Designing an antibody Fv against a bacterial DUF1905 domain-containing protein

The target is a bacterial DUF1905 domain-containing protein: VLKMPQVVCSVGEIFPGMHCLWVPDETVNSFGKQKRVIATAAKLQWHCAFNKSKTHGYYIYLNKEKFKELNLKNGSKIKIDFKADTTDLQ

The starting Fv, numbered sequentially along each chain: VH: EVQLQQSGAELVRPGALVKLSCKASGFTITNFGMHWVKQRPEQGLEWIGWIHLKKGKIIYDPRFRGKASITADTSSNTAYLQLSSLTSEDAAVYYCATGSAYDRTIGGYWGQGTTLTVSA VL: DIQMTQSPSSLFASLGGKVTITCKASQDINKDVAWFQHKPGKGPRLLIHYTDNLMPGIPSRFSGSGSGRDYSFSISNLEPEDIATYYCLQDKSLNTFGGGTKLEIK

Predicted structure:
């Protein structure tokens, strides 16, 4: 299995005030059934989960704080590293 | 902060018409779907319909066609539910709820509800 | 029209326990199911959509599963705040709520 490159994700707003990053299907599929991941962008790293929308593909939620810190706006594109999150849920 | 503020309780006569409002703050309603839901104690929740101004769509549950009319006003950032020819079956709590920007997924934020009483 | 048959209509459970609520659709809904919590005096609260997508801020003790026509919703480690009525909703074709399940905790 080849090492996955950084992934380009588009910024969206799936519900009012709830921003997200749209993740390409091939990236999500490379994790199989593993939904929990650790995302890394610039200096930020955080725990999240892949979610499936009804008609628009896979996404991860992006909280307001990270949206501001990454200086994003709807329609922006950003490169993200994903790796599996094997930590226990608390 | 995203909020939906619904208009106050209504007491109306049978046969009358009422228009309920749902004012949005913290976002622009044009870009998201808005749903209306009816709740009667013995009937649970019933979906009435949905409007999405950017997609140019209004869809009703068939059971509410002819009873309900959903509109929205972008200048006031407010959605409306109009109910006509009121009967005791229309007495209920009515909720508005935000939808997705992309599809008919319901949820996110809900208004506090508006109680409608129909009395002779 | 797609109908949703939710069961049970009511249930009692113990604090710290686990409950499971089911919904059966009248036809295949391809995982287009959501689960809502509704407490008196408040608007409903979306917990889960698309079978198992947990909304932000919802504890992981809430979960959903299923496929085809058969879907389940579970709450583990029940807390007093979980006393509510719960509804499934299909959003494959229009939107249809299940009949609801009133959860009481002893």
């Amino acid at each position: 299995v080849l090492k996955m490159p950084q992934v380009v994700c588009s910024v969206g707003e799936i519900f009012p005030g709830m921003h997200c990053l749209w993740v390409p299907d091939e990236t999500v599929n490379s994790f199989g059934k593993q939904k929990r991941v650790i995302a890394t962008a610039a200096k930020l790293q955080w725990h999240c989960a892949f979610n499936k929308s009804k008609t628009h593909g896979y996404y991860i939620y992006l909280n307001k704080e990270k949206f501001k810190e990454l200086n994003l706006k709807n329609g922006s594109k950003i490169k993200i590293d994903f790796k599996a999150d094997t930590t226990d849920l608390q | 902060e995203v909020q939906l503020q619904q208009s106050g309780a209504e007491l109306v006569r049978p046969g009358a018409l009422v228009k309920l409002s749902c004012k949005a703050s913290g976002f622009t309603i044009t870009n998201f779907g808005m749903h209306w839901v009816k709740q009667r104690p013995e009937q649970g929740l019933e979906w009435i319909g949905w409007i999405h101004l950017k997609k140019g769509k209004i869809i009703y549950d068939p059971r509410f066609r002819g009873k309900a009319s959903i509109t929205a006003d972008t200048s006031s950032n407010t959605a409306y539910l109009q109910l006509s020819s009121l009967t005791s079956e229309d007495a209920a709590v009515y909720y508005c709820a935000t939808g997705s920007a992309y599809d008919r997924t319901i949820g996110g934020y809900w208004g506090q509800g508006t109680t409608l009483t129909v009395s002779a | 029209d797609i109908q949703m048959t939710q069961s049970p209509s009511s249930l009692f459970a113990s604090l710290g326990g686990k409950v499971t609520i089911t919904c059966k659709a009248s036809q295949d809904i391809n995982k287009d199911v959501a689960w809502f919590q509704h407490k008196p005096g408040k608007g409903p609260r979306l917990l889960i959509h698309y079978t198992d997508n947990l909304m932000p801020g919802i504890p992981s003790r809430f979960s959903g599963s299923g496929s085809g026509r058969d879907y389940s919703f579970s709450i583990s480690n029940l807390e007093p705040e979980d006393i509510a009525t719960y509804y499934c909703l299909q959003d494959k074709s229009l939107n249809t709520f299940g009949g609801g399940t009133k959860l009481e905790i002893k």

All structures and outcomes here are computed predictions, plausible but untested by experiment.

1. The first variant is heavy A101R in CDR-H3, where Ala101 makes a backbone-to-backbone hydrogen bond with target Ile14. The predicted outcome is a gain of affinity, and this becomes the current lead. Arg101 keeps that bond, forms a salt bridge with target Glu13 and hydrogen-bonds to its backbone. The long, positive side chain probably helps by reaching an acid that alanine cannot.

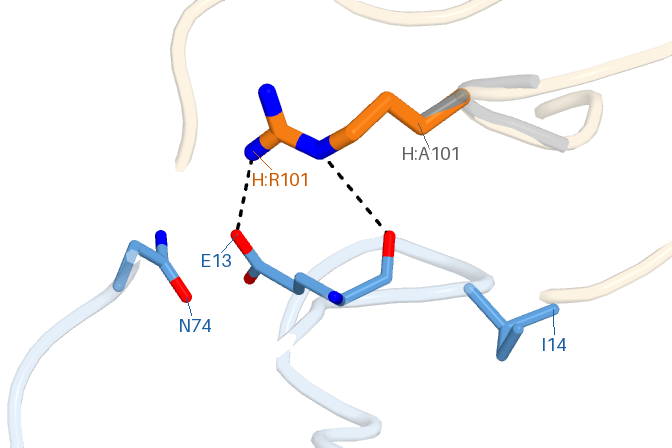
Heavy A101R near target Glu13 and Ile14, with the old side chain gray, the new one orange and target residues blue. Dashes in these pictures mark polar contacts in a single prediction; the text follows the consensus of the predictions, so the two can differ.

2. Heavy Y102H changes a CDR-H3 ring that rests against target Ile14, Trp22 and His56. My read is probably no real difference in predicted affinity, so the lead stands. His102 leaves Ile14 but keeps the other contacts, and both its backbone and heavy Asp103 hydrogen-bond to target Thr55. The gains and losses may cancel.

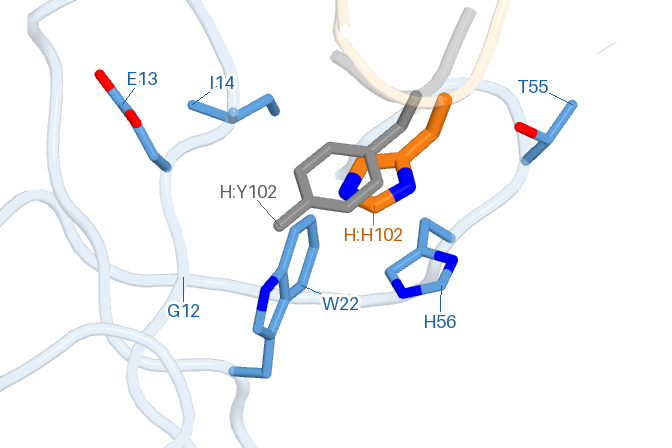
Heavy Y102H near target Ile14, Trp22, Thr55 and His56.

3. Heavy F27L alters a CDR-H1 contact with target Pro16. According to the prediction, the binder holds the target no better or worse, and the substitution is dropped. Leu27 still meets Pro16, suggesting that an aliphatic side chain can do the ring's job. Elsewhere, heavy Asp103 engages target Thr55 and heavy Tyr109 leaves target Met18.

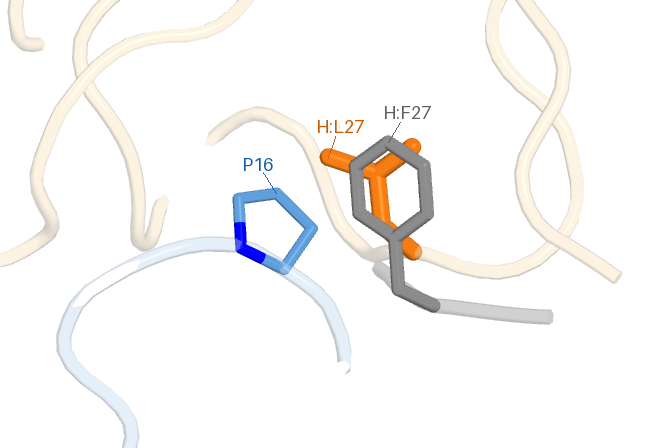
Heavy F27L beside target Pro16.

4. Heavy K54R with light N30D/N95V changes residues in CDR-H2, CDR-L1 and CDR-L3 that have no stable target contact. Carrying these, the binder is expected to bind much like the current lead, which stays. The new residues make no lasting contact either, which likely explains the result.

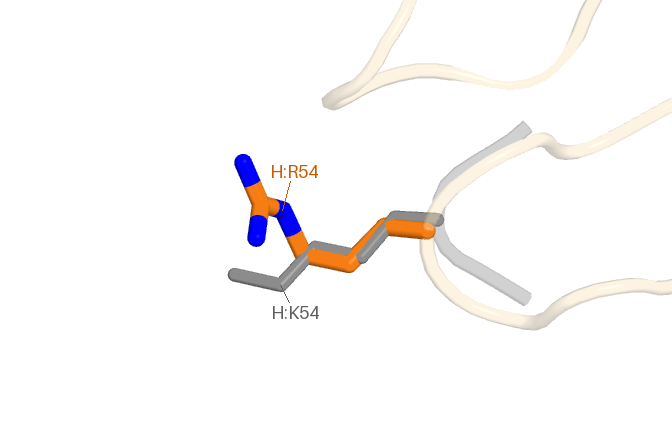
Heavy K54R, with no target residue near enough to draw.

5. Heavy F27V/S100R/R101K replaces Phe27 on target Pro16, Ser100 on target Ile14 and Phe15, and Arg101 on target Glu13 and Ile14. If these are applied, predicted binding drops sharply, so they are discarded. The model cannot place this variant reliably, leaving no contacts to interpret. Arginine may be too bulky at heavy position 100, but no substitution is isolated.

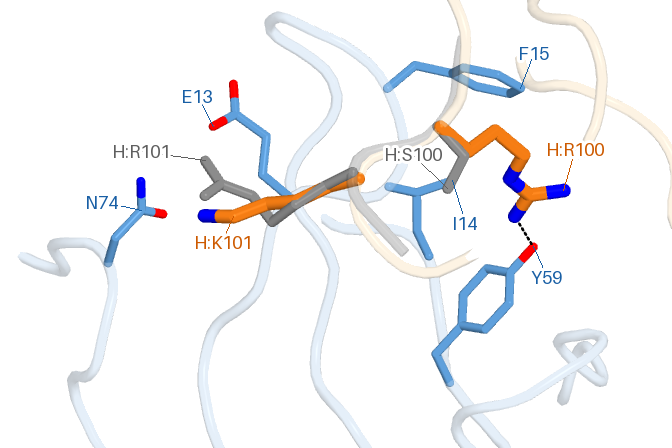
Heavy S100R/R101K near target Glu13, Ile14 and Phe15.

6. In heavy F32Y/T98D/G107K, Phe32 of CDR-H1 starts out against target Glu13, Phe15 and Pro16, while in CDR-H3 Thr98 touches Pro16 and Gly107 grazes Phe15. In this model, the variant appears far worse at binding and is dropped. The new residues all reach those partners, and Tyr32 hydrogen-bonds to Glu13, but heavy Arg101 loses its salt bridge and heavy Tyr109 leaves target Met18. Those losses, or new charges against a nonpolar patch, could be responsible.

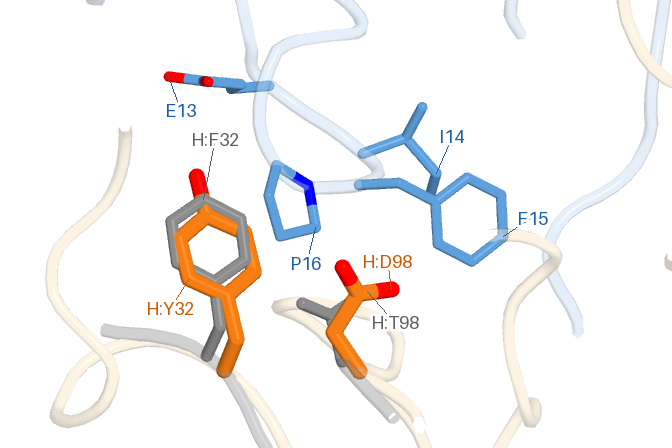
Heavy F32Y/T98D near target Glu13, Phe15 and Pro16.

7. Light P56I replaces a CDR-L2 proline lying against target Tyr61. The predicted outcome is essentially unchanged affinity, so proline stays. Ile56 keeps that contact and also reaches target Met18 and Asn63, but the wider coverage apparently adds little.

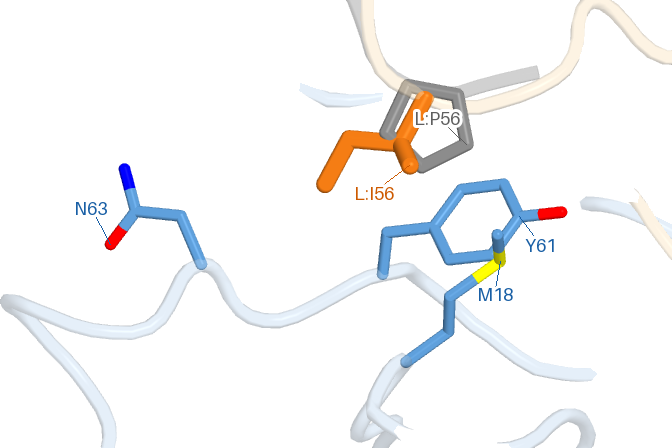
Light P56I near target Met18, Tyr61 and Asn63.

8. Heavy G99E adds a side chain where CDR-H3 only brushes target Ile14, Phe15 and Pro16. My read is probably a gain in predicted affinity, and G99E joins A101R in the current lead. Glu99 hardly meets the target, so its own contacts do not explain this. Heavy Asp103 now bonds to target Ser53, the heavy Tyr102 backbone bonds to target Thr55, and heavy Arg104 no longer sits near the like charge of target Lys54. The loop may settle more favorably, although light His49 and Asp91 lose hydrogen bonds.

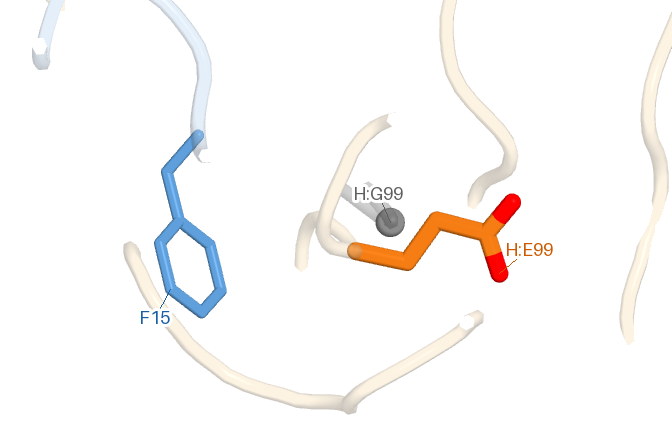
Heavy G99E beside target Phe15.

9. Heavy F27I/D103W/G108Q changes Phe27 on target Pro16, Asp103, which hydrogen-bonds along target Ser53, Lys54 and Thr55, and Gly108, which skims target Phe15 and Met18. According to the prediction, the binder becomes much worse at holding the target, so the lead stands. Ile27 keeps Pro16 and Gln108 meets Phe15 and Met18. Trp103 lies against target Ile14, Phe15 and Ser53 but gives up most of the polar network, while heavy Phe32 and Thr105 lose Phe15. Crowding and lost hydrogen bonds are plausible joint causes.

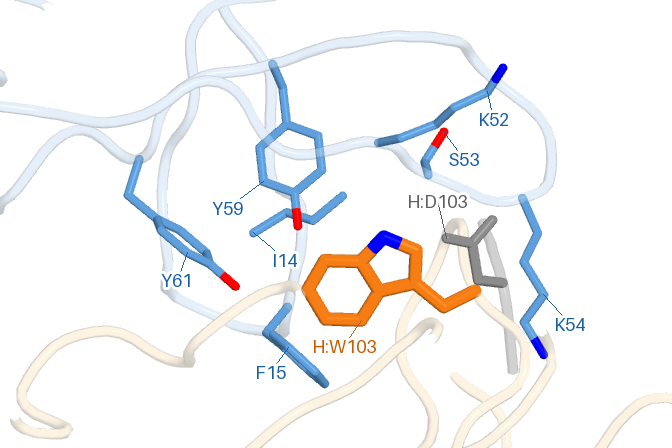
Heavy D103W near target Ile14, Phe15, Ser53 and Lys54.

10. Heavy R101G removes the side chain paired with target Glu13. Carrying it, the binder is predicted to be weaker than the current lead, so arginine stays. Gly101 retains the backbone bond to target Ile14 but loses Glu13, supporting the idea that reaching this acid matters.

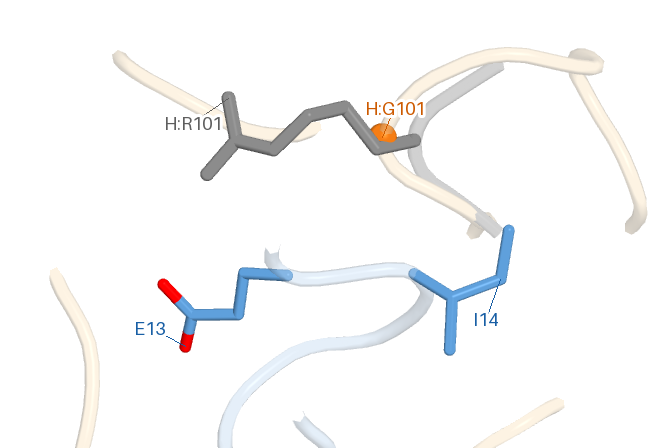
Heavy R101G near target Glu13 and Ile14.

11. Heavy F32I/T98N comes with light N30D. Heavy Phe32 touches target Phe15 and Pro16, heavy Thr98 touches Pro16, and light Asn30 has no regular partner. In this model, the combination appears better at binding and becomes the current lead. Ile32 keeps only Pro16, Asn98 just grazes it, and Asp30 remains unengaged. Light His49 gains contact with Phe15 and a hydrogen bond to target Tyr59, while heavy Arg101 loses its bond to the target Glu13 backbone. The light chain may seat better, but no single substitution can take the credit.

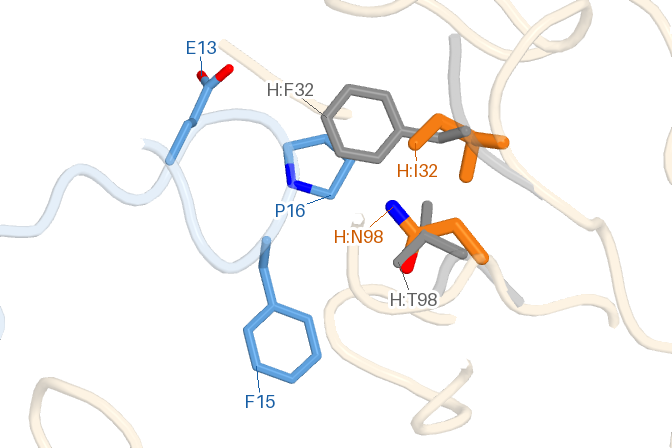
Heavy F32I/T98N near target Glu13, Phe15 and Pro16.

12. Heavy R101H puts a ring in place of the arginine salt-bridged to target Glu13. If it is applied, predicted binding stays about flat, and the lead keeps arginine. His101 hydrogen-bonds to Glu13, preserves the backbone bond to target Ile14 and lies along the stretch from Glu13 to Pro16. A polar bond plus broader packing seems able to replace the salt bridge.

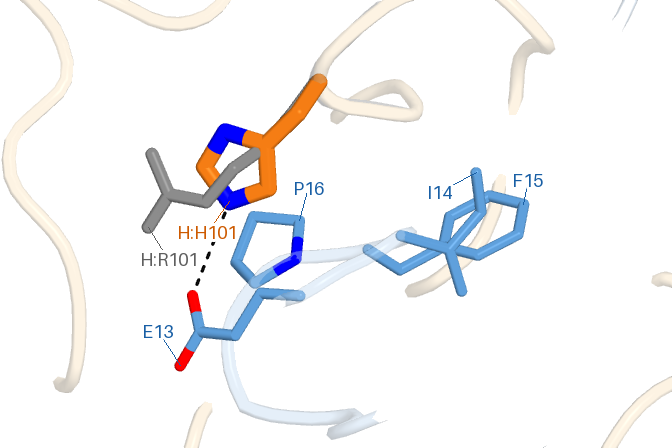
Heavy R101H near target Glu13, Ile14, Phe15 and Pro16.

13. Heavy Y102H returns, now in a lead where Tyr102 touches target Trp22 and His56. My read is probably no real change in predicted affinity, so tyrosine stays. His102 keeps both contacts and hydrogen-bonds to His56 and, through its backbone, to target Thr55, while light His49 leaves target Phe15. Either ring appears adequate here.

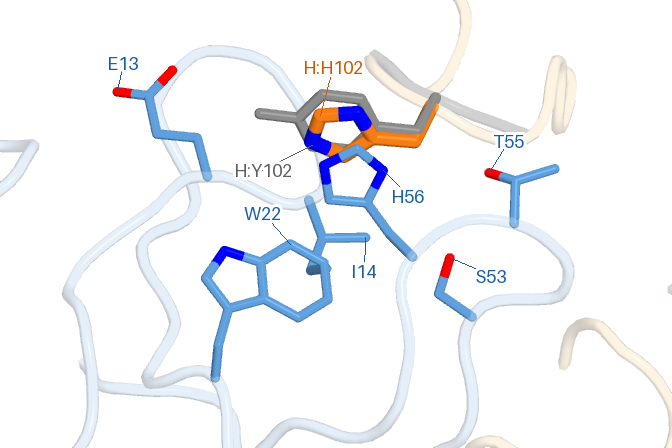
Heavy Y102H near target Trp22, Thr55 and His56.

14. Heavy R101G is also revisited, with Arg101 engaging target Glu13 and the Ile14 backbone. According to the prediction, the binder holds the target less well, and the substitution is dropped. Gly101 only brushes Ile14. Heavy Ser100 picks up a bond to Ile14 and heavy Tyr102 touches Glu13, but these apparently cannot replace a polar partner for that acid.

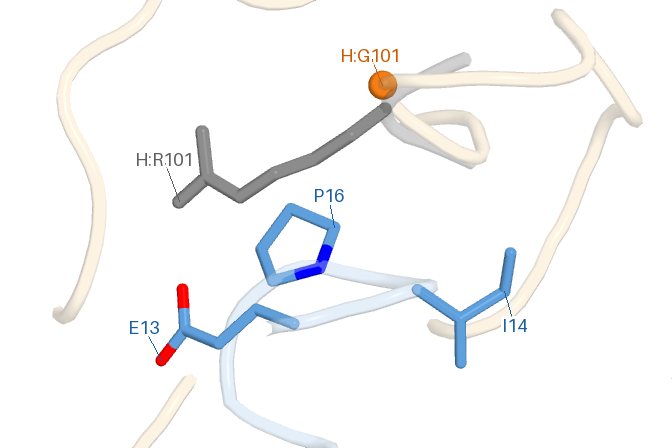
Heavy R101G near target Glu13, Ile14 and Pro16.

15. Heavy F27L/D103Y/G108S replaces Phe27 on target Pro16, Asp103 on target Ser53 through Thr55, and Gly108 near target Phe15 and Met18. Carrying these, the binder is expected to be far weaker than the current lead, which stays. No dependable pose emerges. Since F27L alone is tolerated in an earlier lead, suspicion falls on the CDR-H3 substitutions.

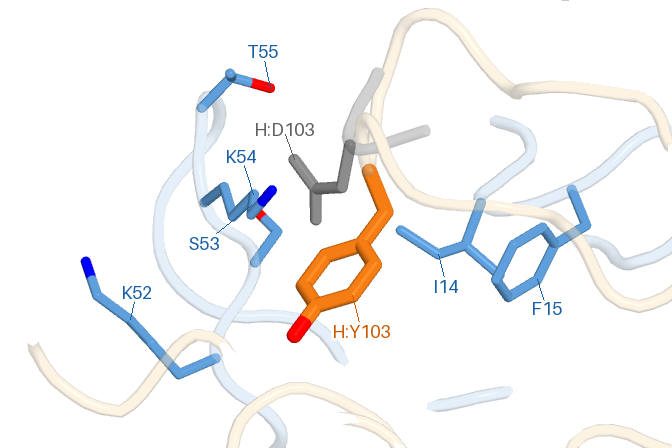
Heavy D103Y near target Phe15, Ser53, Lys54 and Thr55.

16. Heavy S100Y/G108I comes with light Y50Q. Heavy Ser100 touches target Phe15, heavy Gly108 skims it and target Met18, and light Tyr50 in CDR-L2 lies against target Lys52 and Lys54. In this model, the variant appears much worse at binding and is discarded. Its placement is uncertain, so crowding around Phe15 and loss of the ring beside the lysines are only guesses.

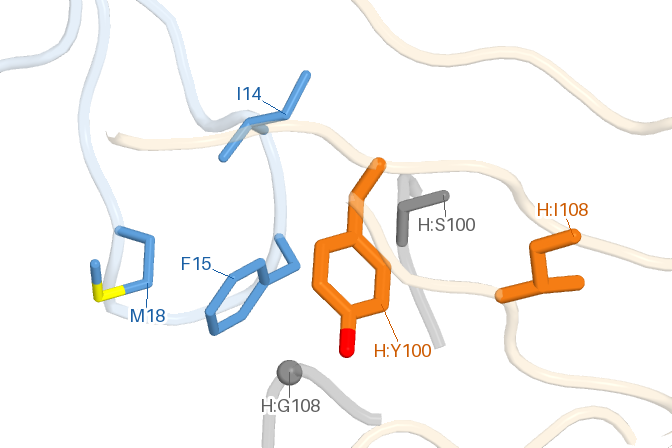
Heavy S100Y/G108I near target Ile14, Phe15 and Met18.

17. Heavy D103Y with light Y50R/D91P changes residues around target Lys54: heavy Asp103 bonds to its backbone, light Tyr50 rests against it, and light Asp91 in CDR-L3 forms a salt bridge with it. If these are applied, predicted binding falls steeply, so the lead stands. There is no trustworthy pose, but removing acids and adding a positive charge near a lysine would plausibly be unfavorable.

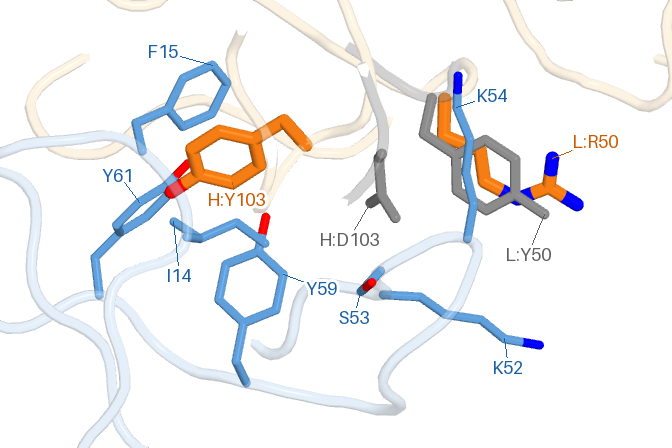
Heavy D103Y and light Y50R, overlaid on the earlier design's pose, near target Lys52, Ser53 and Lys54.

18. Heavy Y109W enlarges a CDR-H3 ring that contacts target Met18. The predicted outcome is no real change in affinity, so tyrosine stays. Trp109 keeps Met18 and hydrogen-bonds to the target Pro16 backbone, while heavy Asp103 loses its bonds to target Ser53 and Thr55. This may be an even trade.

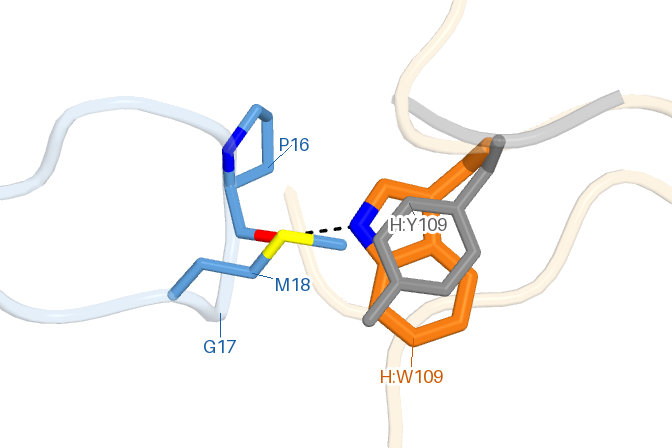
Heavy Y109W near target Pro16, Gly17 and Met18.

The best design overall is variant 11, carrying heavy F32I/T98N/G99E/A101R and light N30D. It is predicted to bind far better than the starting Fv, with a confidently modelled interface.

Its sequence: VH: EVQLQQSGAELVRPGALVKLSCKASGFTITNIGMHWVKQRPEQGLEWIGWIHLKKGKIIYDPRFRGKASITADTSSNTAYLQLSSLTSEDAAVYYCANESRYDRTIGGYWGQGTTLTVSA VL: DIQMTQSPSSLFASLGGKVTITCKASQDIDKDVAWFQHKPGKGPRLLIHYTDNLMPGIPSRFSGSGSGRDYSFSISNLEPEDIATYYCLQDKSLNTFGGGTKLEIK

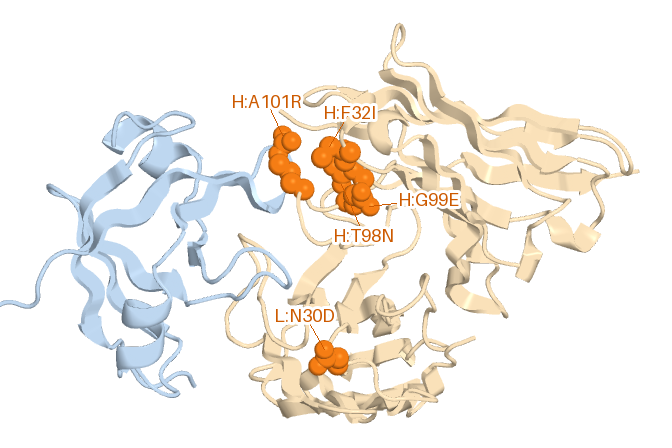
The final complex, with the target pale blue, the binder pale orange and side chains that differ from the start as orange spheres.

So what does this target want? The predictions favor a side chain at heavy 101 that bonds to target Glu13: arginine and histidine both serve, while alanine and glycine do less well. They also favor mostly nonpolar cover for target Phe15, Pro16 and Met18, supplied by heavy Val2, Phe27, Ile32 and Tyr109 and light Leu46, Met55 and Pro56. Leucine at heavy 27, tryptophan at heavy 109 and isoleucine at light 56 are tolerated without benefit. Heavy 102 suits either tyrosine or histidine against target Trp22 and His56, and glutamate at heavy 99 seems to help indirectly.

Around the target loop from Lys52 to Thr55, the favored design keeps acids at heavy 103 and light 32 and 91, alongside the ring of light Tyr50. Light Asp52 pairs with target Lys35, and light His49 hydrogen-bonds to target Tyr59 and Tyr61.

The predictions argue against large aromatics at heavy 103, bulk at heavy 100 and 108, charges at heavy 98 and 107, and stripping away the partners of target Lys54. These warnings all come from combined substitutions, so the cost of each alone remains uncertain.